Fitting a minibinder to the helices of a PTS subunit IIA

A long helical surface that mixes greasy side chains with lysines and glutamates poses a double problem: a binder must cover the nonpolar stretches without stranding charges away from water. The target here was the PTS lactose/cellobiose transporter subunit IIA of Clostridium innocuum, and the binder was an 87-residue, three-helix miniprotein. Every structure and binding outcome below was computed, not measured.

Target sequence: MSEADFETAEVKLKEAQTKITEAHKVQTDAIQGETRGDESEYSLLFAHAQDTLMTIYSEINIAKQLLKIFSAYEKRISALEK

Starting binder: MSSRIAAIVAIILIQIPAALEELSDGSFLDILASFVDRFFRAASGGPPNPPSRRRARSLRERLRDHFRSKKEEVEEMARILEAELRA

Co-folded model of the target and the binder:
Amino acid sequence: MSEADFETAEVKLKEAQTKITEAHKVQTDAIQGETRGDESEYSLLFAHAQDTLMTIYSEINIAKQLLKIFSAYEKRISALEK
Amino acid sequence: MSSRIAAIVAIILIQIPAALEELSDGSFLDILASFVDRFFRAASGGPPNPPSRRRARSLRERLRDHFRSKKEEVEEMARILEAELRA
Repeated sequence: MSEADFETAEVKLKEAQTKITEAHKVQTDAIQGETRGDESEYSLLFAHAQDTLMTIYSEINIAKQLLKIFSAYEKRISALEK
Repeated sequence: MSSRIAAIVAIILIQIPAALEELSDGSFLDILASFVDRFFRAASGGPPNPPSRRRARSLRERLRDHFRSKKEEVEEMARILEAELRA
């Protein structure tokens, strides 16, 4: 029961991480491929998109660790509830 | 030039809402928040919680609202990008 719930949460988290990783790769490839000739092309929109991406990336990483901790303690918590 | 940066931003703005949809769909956040509530309730060993209507919003609701707010920010950035490309 609780193991199925944890597996569902892990799938959702992995799917979210995959999408964020794809976006991060696009960002990194664009930066590495960009010629340094026109810094006036830098926009607040690009900066904001990058900030939002990194924030979600960090939140996903923290959530992964929390899920691992909760999964490890599931049996102990269930025993206390009885 | 501007078109290249716009294409990069558009791709990023597509992936972030898709990731946030998975996070806010009620599976991960509901399970996480429920587990935290169960943990603290069991660890306290105390009496039943008072009616939650007087409490601050549940952790699940706060996390869901957080990710929805992030999704709304991204959708606004997308609208701004569309306006810039149309101009």

Each candidate was made from the running best, initially the starting binder, and compared with it. Changed residues always belong to the binder.

(1) The first candidate had aspartate in place of Gln15, which lay in helix 1 against target Lys19 and Ala23. By the model it was less likely to bind, and it was set aside. No reliable pose emerged, but a short, charged side chain may have been ill suited to covering alanine and the hydrocarbon stem of lysine.

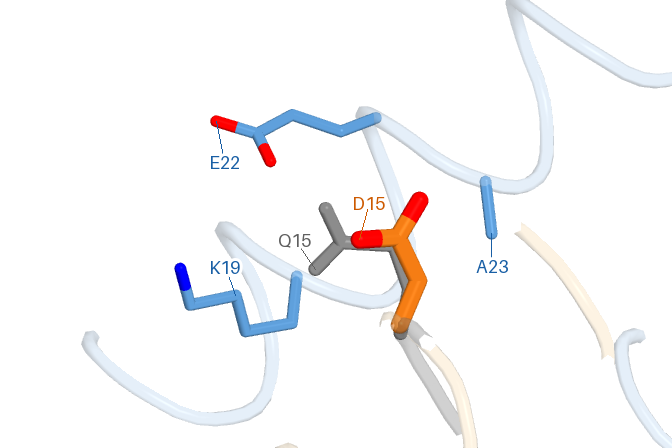
Aspartate in place of Gln15 near target Lys19, Glu22 and Ala23, with the old side chain gray, the new one orange and target residues blue. Dashes in these pictures mark polar contacts in a single prediction; the description keeps to bonds found in a majority of the models.

(2) Glutamine went in place of Val9, a helix 1 residue touching target Leu45 and Phe46. The modelled likelihood of binding hardly moved, so valine stayed. Gln9 made no consistent contact, while binder Ile8 picked up target Tyr42 and Leu45, perhaps compensating.

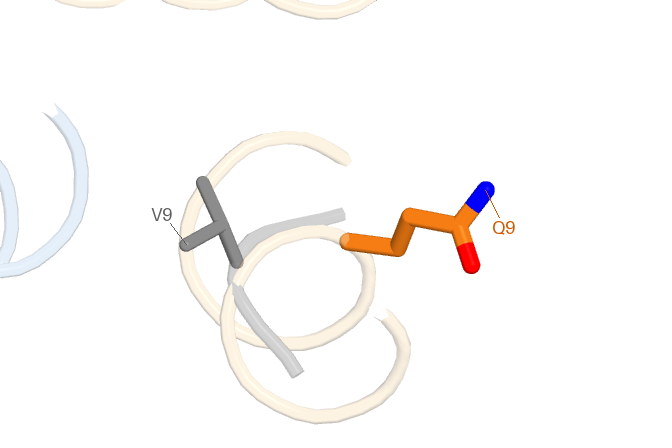
Glutamine in place of Val9, with the old binder overlaid on the new pose and no target residue near enough to draw.

(3) Helix 1 received glutamate in place of Ile8 and aspartate in place of Glu22. Ile8 had rested on target Val26 and Ala30; Glu22 had lain along target Lys12, Glu15 and Ala16, forming a salt bridge with the lysine. The model judged this candidate less likely to bind, and neither change was kept. Its pose was uncertain. Charge on a nonpolar patch or a shorter reach to lysine could each have been responsible.

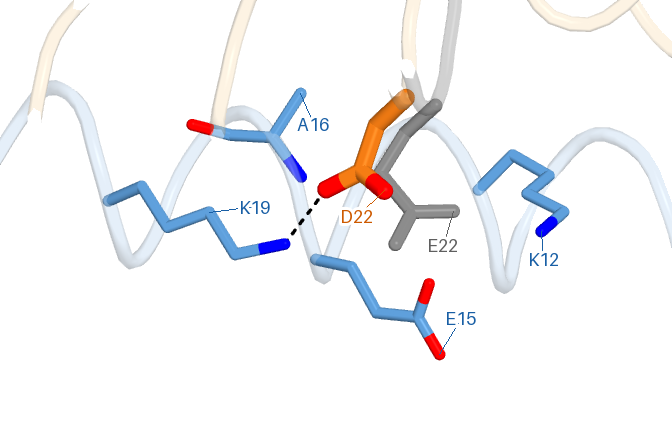
Aspartate in place of binder Glu22, with target Lys12, Glu15, Ala16 and Lys19.

(4) Next came leucine in place of Ile5, which only grazed target Tyr42 from early in helix 1. This candidate was more likely to bind, by the model, and became the running best. Leu5 settled against target Glu41 and Phe46. Leucine branches farther from the backbone than its isomer, which probably helped it reach the aromatic ring.

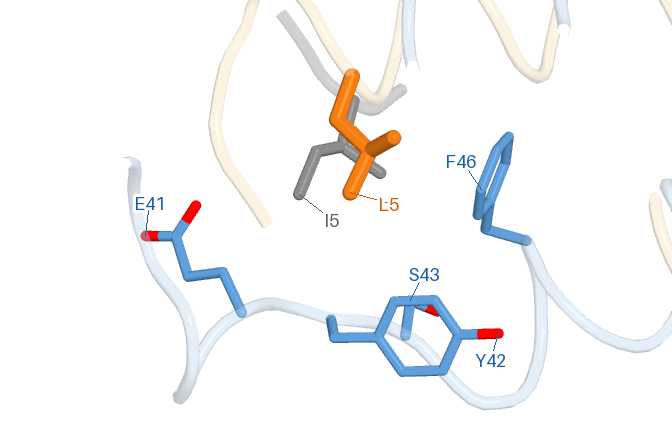
Leucine in place of Ile5, with target Glu41, Tyr42, Ser43 and Phe46.

(5) This candidate had threonine in place of Val9, leucine in place of Gln15 and glycine in place of Ser27. Val9 had touched target Leu45 and Phe46, Gln15 target Lys19 and Ala23, and Ser27, in a loop, had brushed target Thr8. The model rated it far more likely to bind, and all three changes were carried forward. Thr9 kept Phe46, Gly27 skimmed target Ala9, and Leu15 covered target Lys19, Glu22 and Ala23. Binder Glu22 also gained a salt bridge to Lys19. Leucine plausibly suited the hydrocarbon stems of those charged residues, but no change could be credited alone.

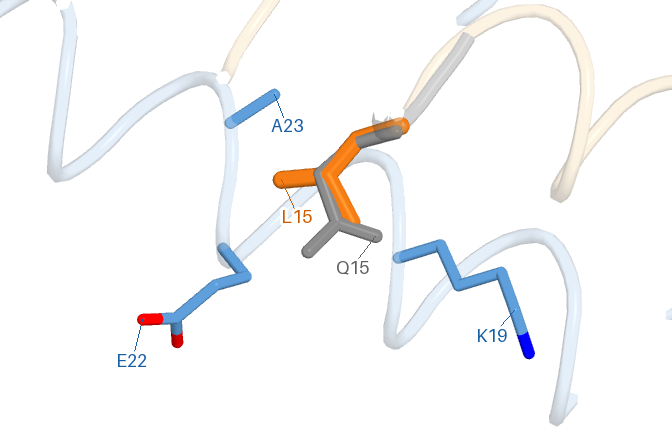
Leucine in place of Gln15, with target Lys19, Glu22 and Ala23.

(6) Arginine went in place of Ser3 in helix 1, and glutamine in place of the terminal Ala87; neither old residue had steady contact with the target. Binding became more likely, by the model, making this the running best. The new residues made no lasting contact either, so the contacts did not explain the gain.

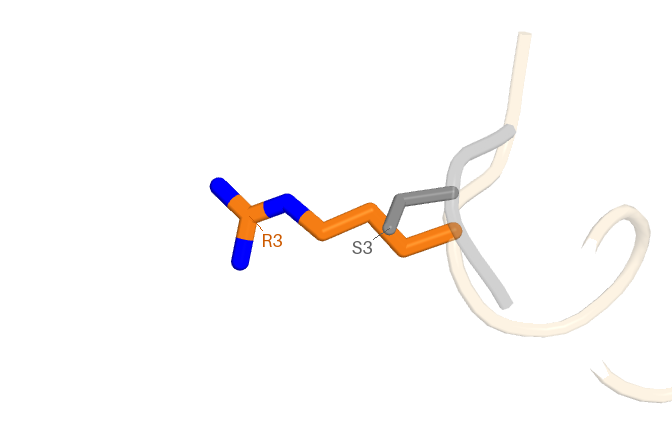
Arginine in place of Ser3, with no target residue close enough to show.

(7) The change here was phenylalanine in place of Leu13, which met target Ala49 from helix 1. The candidate came out far less likely to bind in the model and was dropped. Phe13 found no stable contact, and binder Ile12 lost target Leu53. The rigid ring may have fitted poorly between the helices.

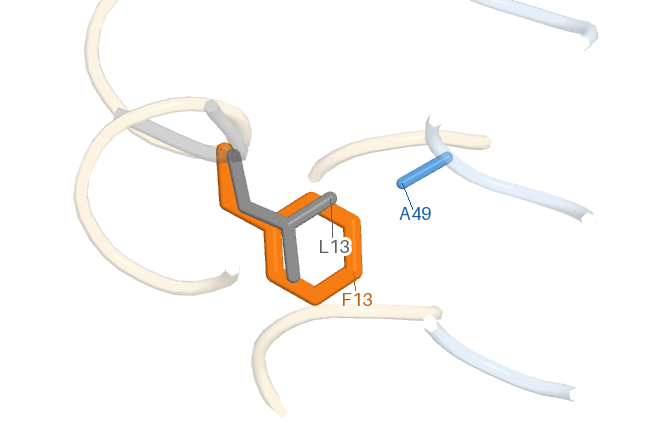
Phenylalanine in place of binder Leu13, with target Ala49.

(8) This candidate combined leucine in place of Ala6, alanine in place of Leu20 and tyrosine in place of Ile31. In helix 1, Ala6 had no steady partner and Leu20 touched target Ile56; in helix 2, Ile31 sat among target Met1, Phe6, Leu67 and Phe70. By the model, binding was far less likely, and all three were discarded. Leu6 reached target Tyr42, Ala20 lost Ile56, and Tyr31 traded Met1 for target Asp5 and Ala9. Either a gap at position 20 or crowding at 31 might have outweighed the added contacts.

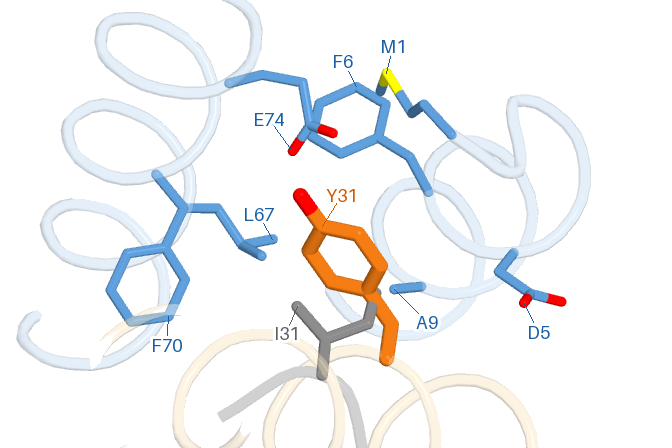
Tyrosine in place of Ile31, with target Met1, Asp5, Phe6, Ala9, Leu67, Phe70 and Glu74.

(9) Proline went in place of Ile8, the helix 1 partner of target Val26 and Ala30. The model found this candidate less likely to bind, so isoleucine remained. Pro8 held only Ala30. Proline lacks a backbone amide hydrogen, so it may have disturbed the helix as well as covering less surface.

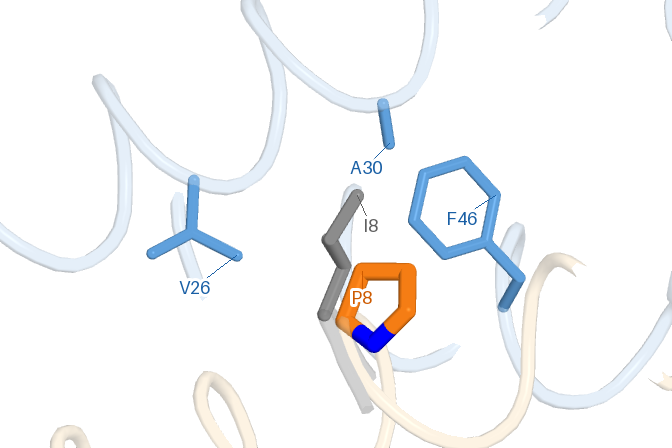
Proline in place of Ile8, with target Val26, Ala30 and Phe46.

(10) Tyrosine in place of Ile31 was paired with leucine in place of Glu84. Ile31 had touched target Met1, Phe6, Leu67 and Phe70, while Glu84, in helix 3, barely reached target Tyr42. Far less likely to bind by the model, the candidate was not kept. Tyr31 retained those partners and added target Asp5 and Ala9, and Leu84 met target Glu41 and Tyr42. Wider contact did not ensure a better prediction, though which change hurt was unclear.

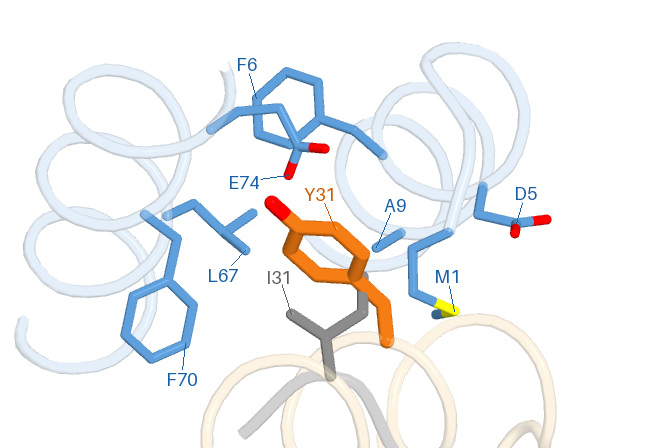
Tyrosine in place of Ile31, shown among target Met1, Asp5, Phe6, Ala9, Leu67, Phe70 and Glu74.

(11) Helix 2 received methionine in place of Phe35, whose ring lay against target Phe6, Phe70, Glu74 and Ile77. The model made this candidate far less likely to bind, and phenylalanine stayed. Met35 kept both target phenylalanines but exchanged Glu74 and Ile77 for Met1 and Leu67. A flexible chain probably could not substitute for a broad ring in this aromatic cluster.

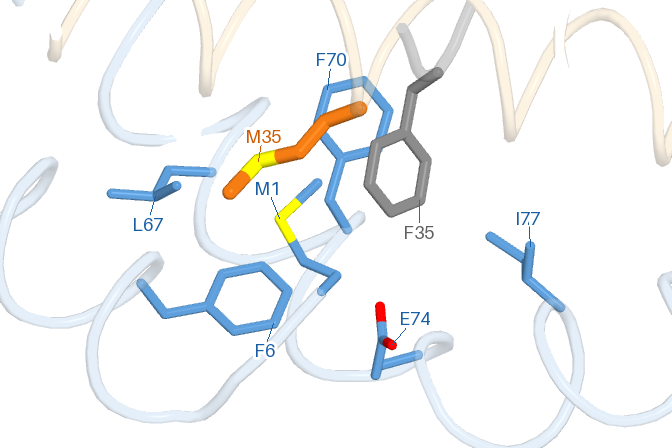
Methionine in place of Phe35, with target Met1, Phe6, Leu67, Phe70, Glu74 and Ile77.

(12) Lysine went in place of Ile11, which touched target Val26 from helix 1. Binding was about as likely as before, by the model, and the running best stood. Lys11 kept Val26 and formed a salt bridge with target Glu22. Its long stem apparently did isoleucine's job, while the new ion pair brought no net gain.

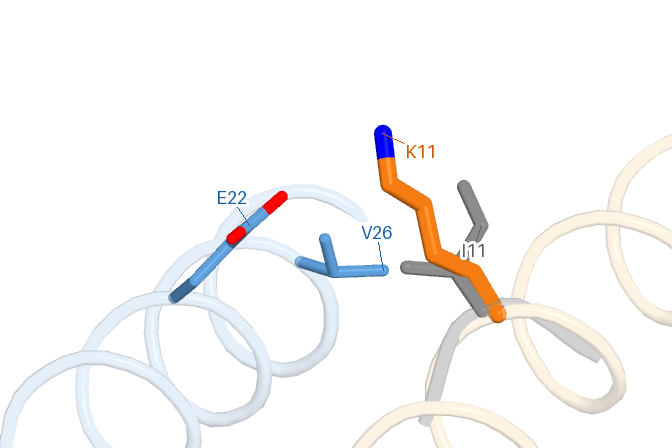
Lysine in place of Ile11, with target Glu22 and Val26.

(13) This candidate carried asparagine in place of Leu5, the helix 1 residue resting on target Phe46. It was far less likely to bind, according to the model, and was abandoned. Asn5 only grazed target Glu41 and Phe46. Together with candidate 4, this suggested that the position needed both nonpolar character and a shape that reached the ring.

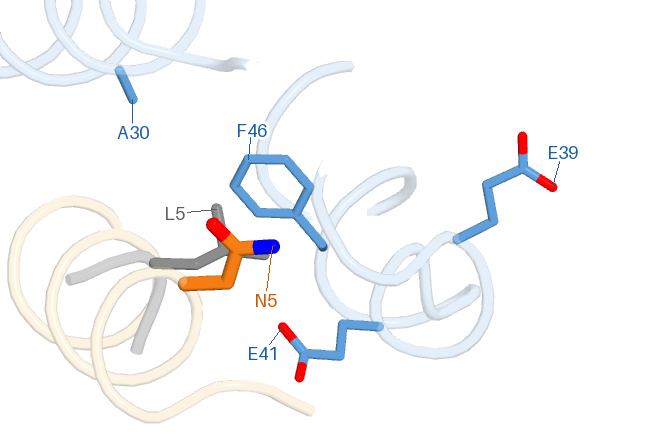
Asparagine in place of Leu5, with target Ala30, Glu39, Glu41 and Phe46.

(14) Helix 1 took phenylalanine in place of Leu13 and alanine in place of Glu22. Leu13 had touched target Ala49; Glu22 had bridged target Lys12 and Lys19 while lying against Ala16 and the like-charged Glu15. The model ranked the pair far less likely to bind, and both were dropped. Phe13 again lacked a steady partner, and Ala22 kept only Ala16. Since Phe13 alone had already caused a large fall, the cost of losing the salt bridges remained unknown.

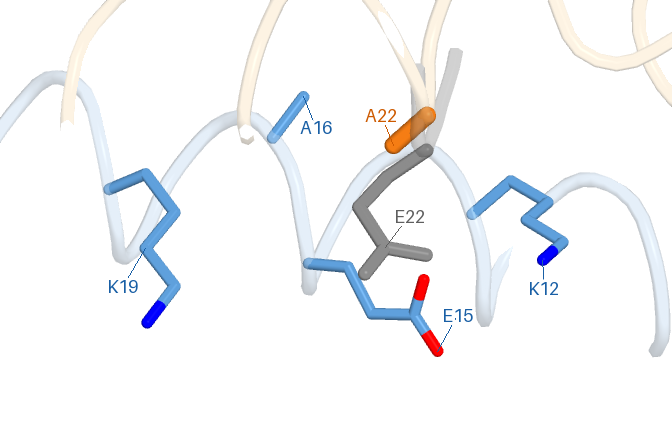
Alanine in place of binder Glu22, with target Lys12, Glu15, Ala16 and Lys19.

(15) Phenylalanine in place of Leu13 joined tyrosine in place of Ile31 and isoleucine in place of Leu32. The old residues had touched, respectively, target Ala49, the cluster of Met1, Phe6, Leu67 and Phe70, and Phe70 alone. By the model the candidate was less likely to bind, and it was not adopted. Phe13 held Ala49 this time, Tyr31 traded Met1 for target Asp5 and Ala9, and Ile32 added target Leu66. The fall was milder than with Phe13 alone, suggesting that the effects did not simply add.

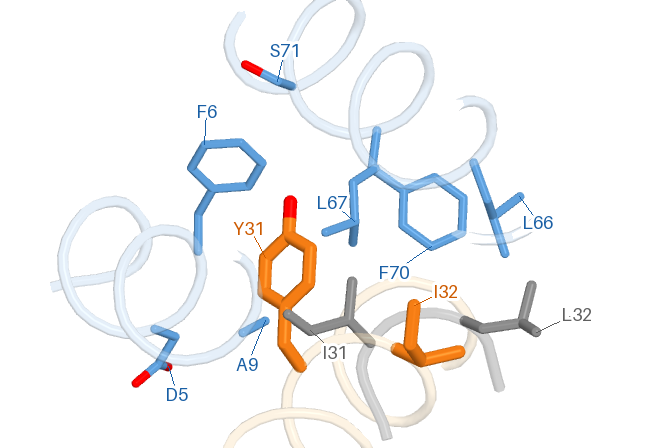
Tyrosine in place of Ile31 and isoleucine in place of Leu32, with target Asp5, Phe6, Ala9, Leu66, Leu67, Phe70 and Ser71.

(16) Histidine went in place of Ile31, the helix 2 residue amid target Met1, Phe6, Leu67 and Phe70. Binding was far less likely in the model, so isoleucine was retained. His31 kept only Met1 and Phe70, and binder Phe28 also lost Leu67. A flat, polar ring seemed a poor match for this greasy patch, consistent with the tyrosine candidates.

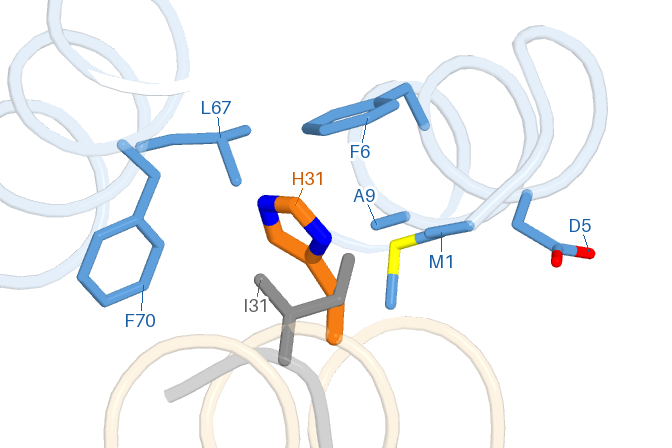
Histidine in place of Ile31, with target Met1, Asp5, Phe6, Ala9, Leu67 and Phe70.

The overall best was candidate 6, which carried Arg3, Leu5, Thr9, Leu15, Gly27 and Gln87. By the model, it was far more likely to bind than the starting binder, and its interface was confidently predicted.

Final binder: MSRRLAAITAIILILIPAALEELSDGGFLDILASFVDRFFRAASGGPPNPPSRRRARSLRERLRDHFRSKKEEVEEMARILEAELRQ

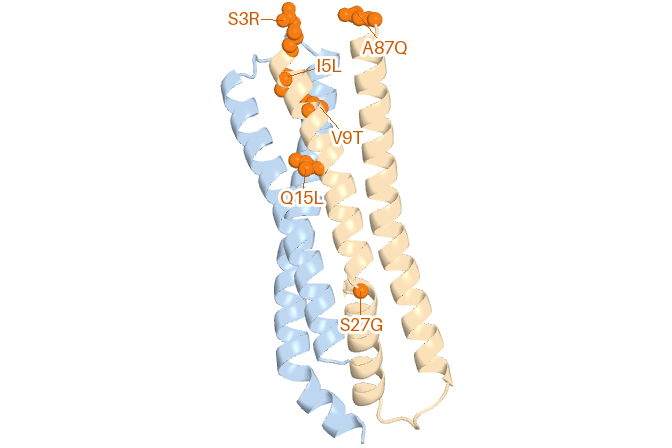
The final complex, with the target pale blue, the binder pale orange and side chains that differ from the start as orange spheres.

The predictions favored a nonpolar stripe along binder helix 1: leucine at 5 against target Phe46, isoleucine at 8 over Val26 and Ala30, and leucine at 13 against Ala49. Leucine at 15, over Lys19 and Ala23, was supported only as part of a group. On helix 2 they favored aliphatic Ile31 and aromatic Phe35 against the target's Phe6 and Phe70. Binder Phe28, Met77 and the salt bridges from Arg38 also featured in the modelled interface but went untested, and Glu22, paired with two target lysines, was never changed alone.

Positions 9 and 11 tolerated polar side chains. The predictions argued against asparagine at 5, proline at 8, phenylalanine at 13, aspartate at 15, histidine and probably tyrosine at 31, and methionine at 35. Overall, they favored side chains shaped to each nonpolar patch over ones that merely touched more of the target.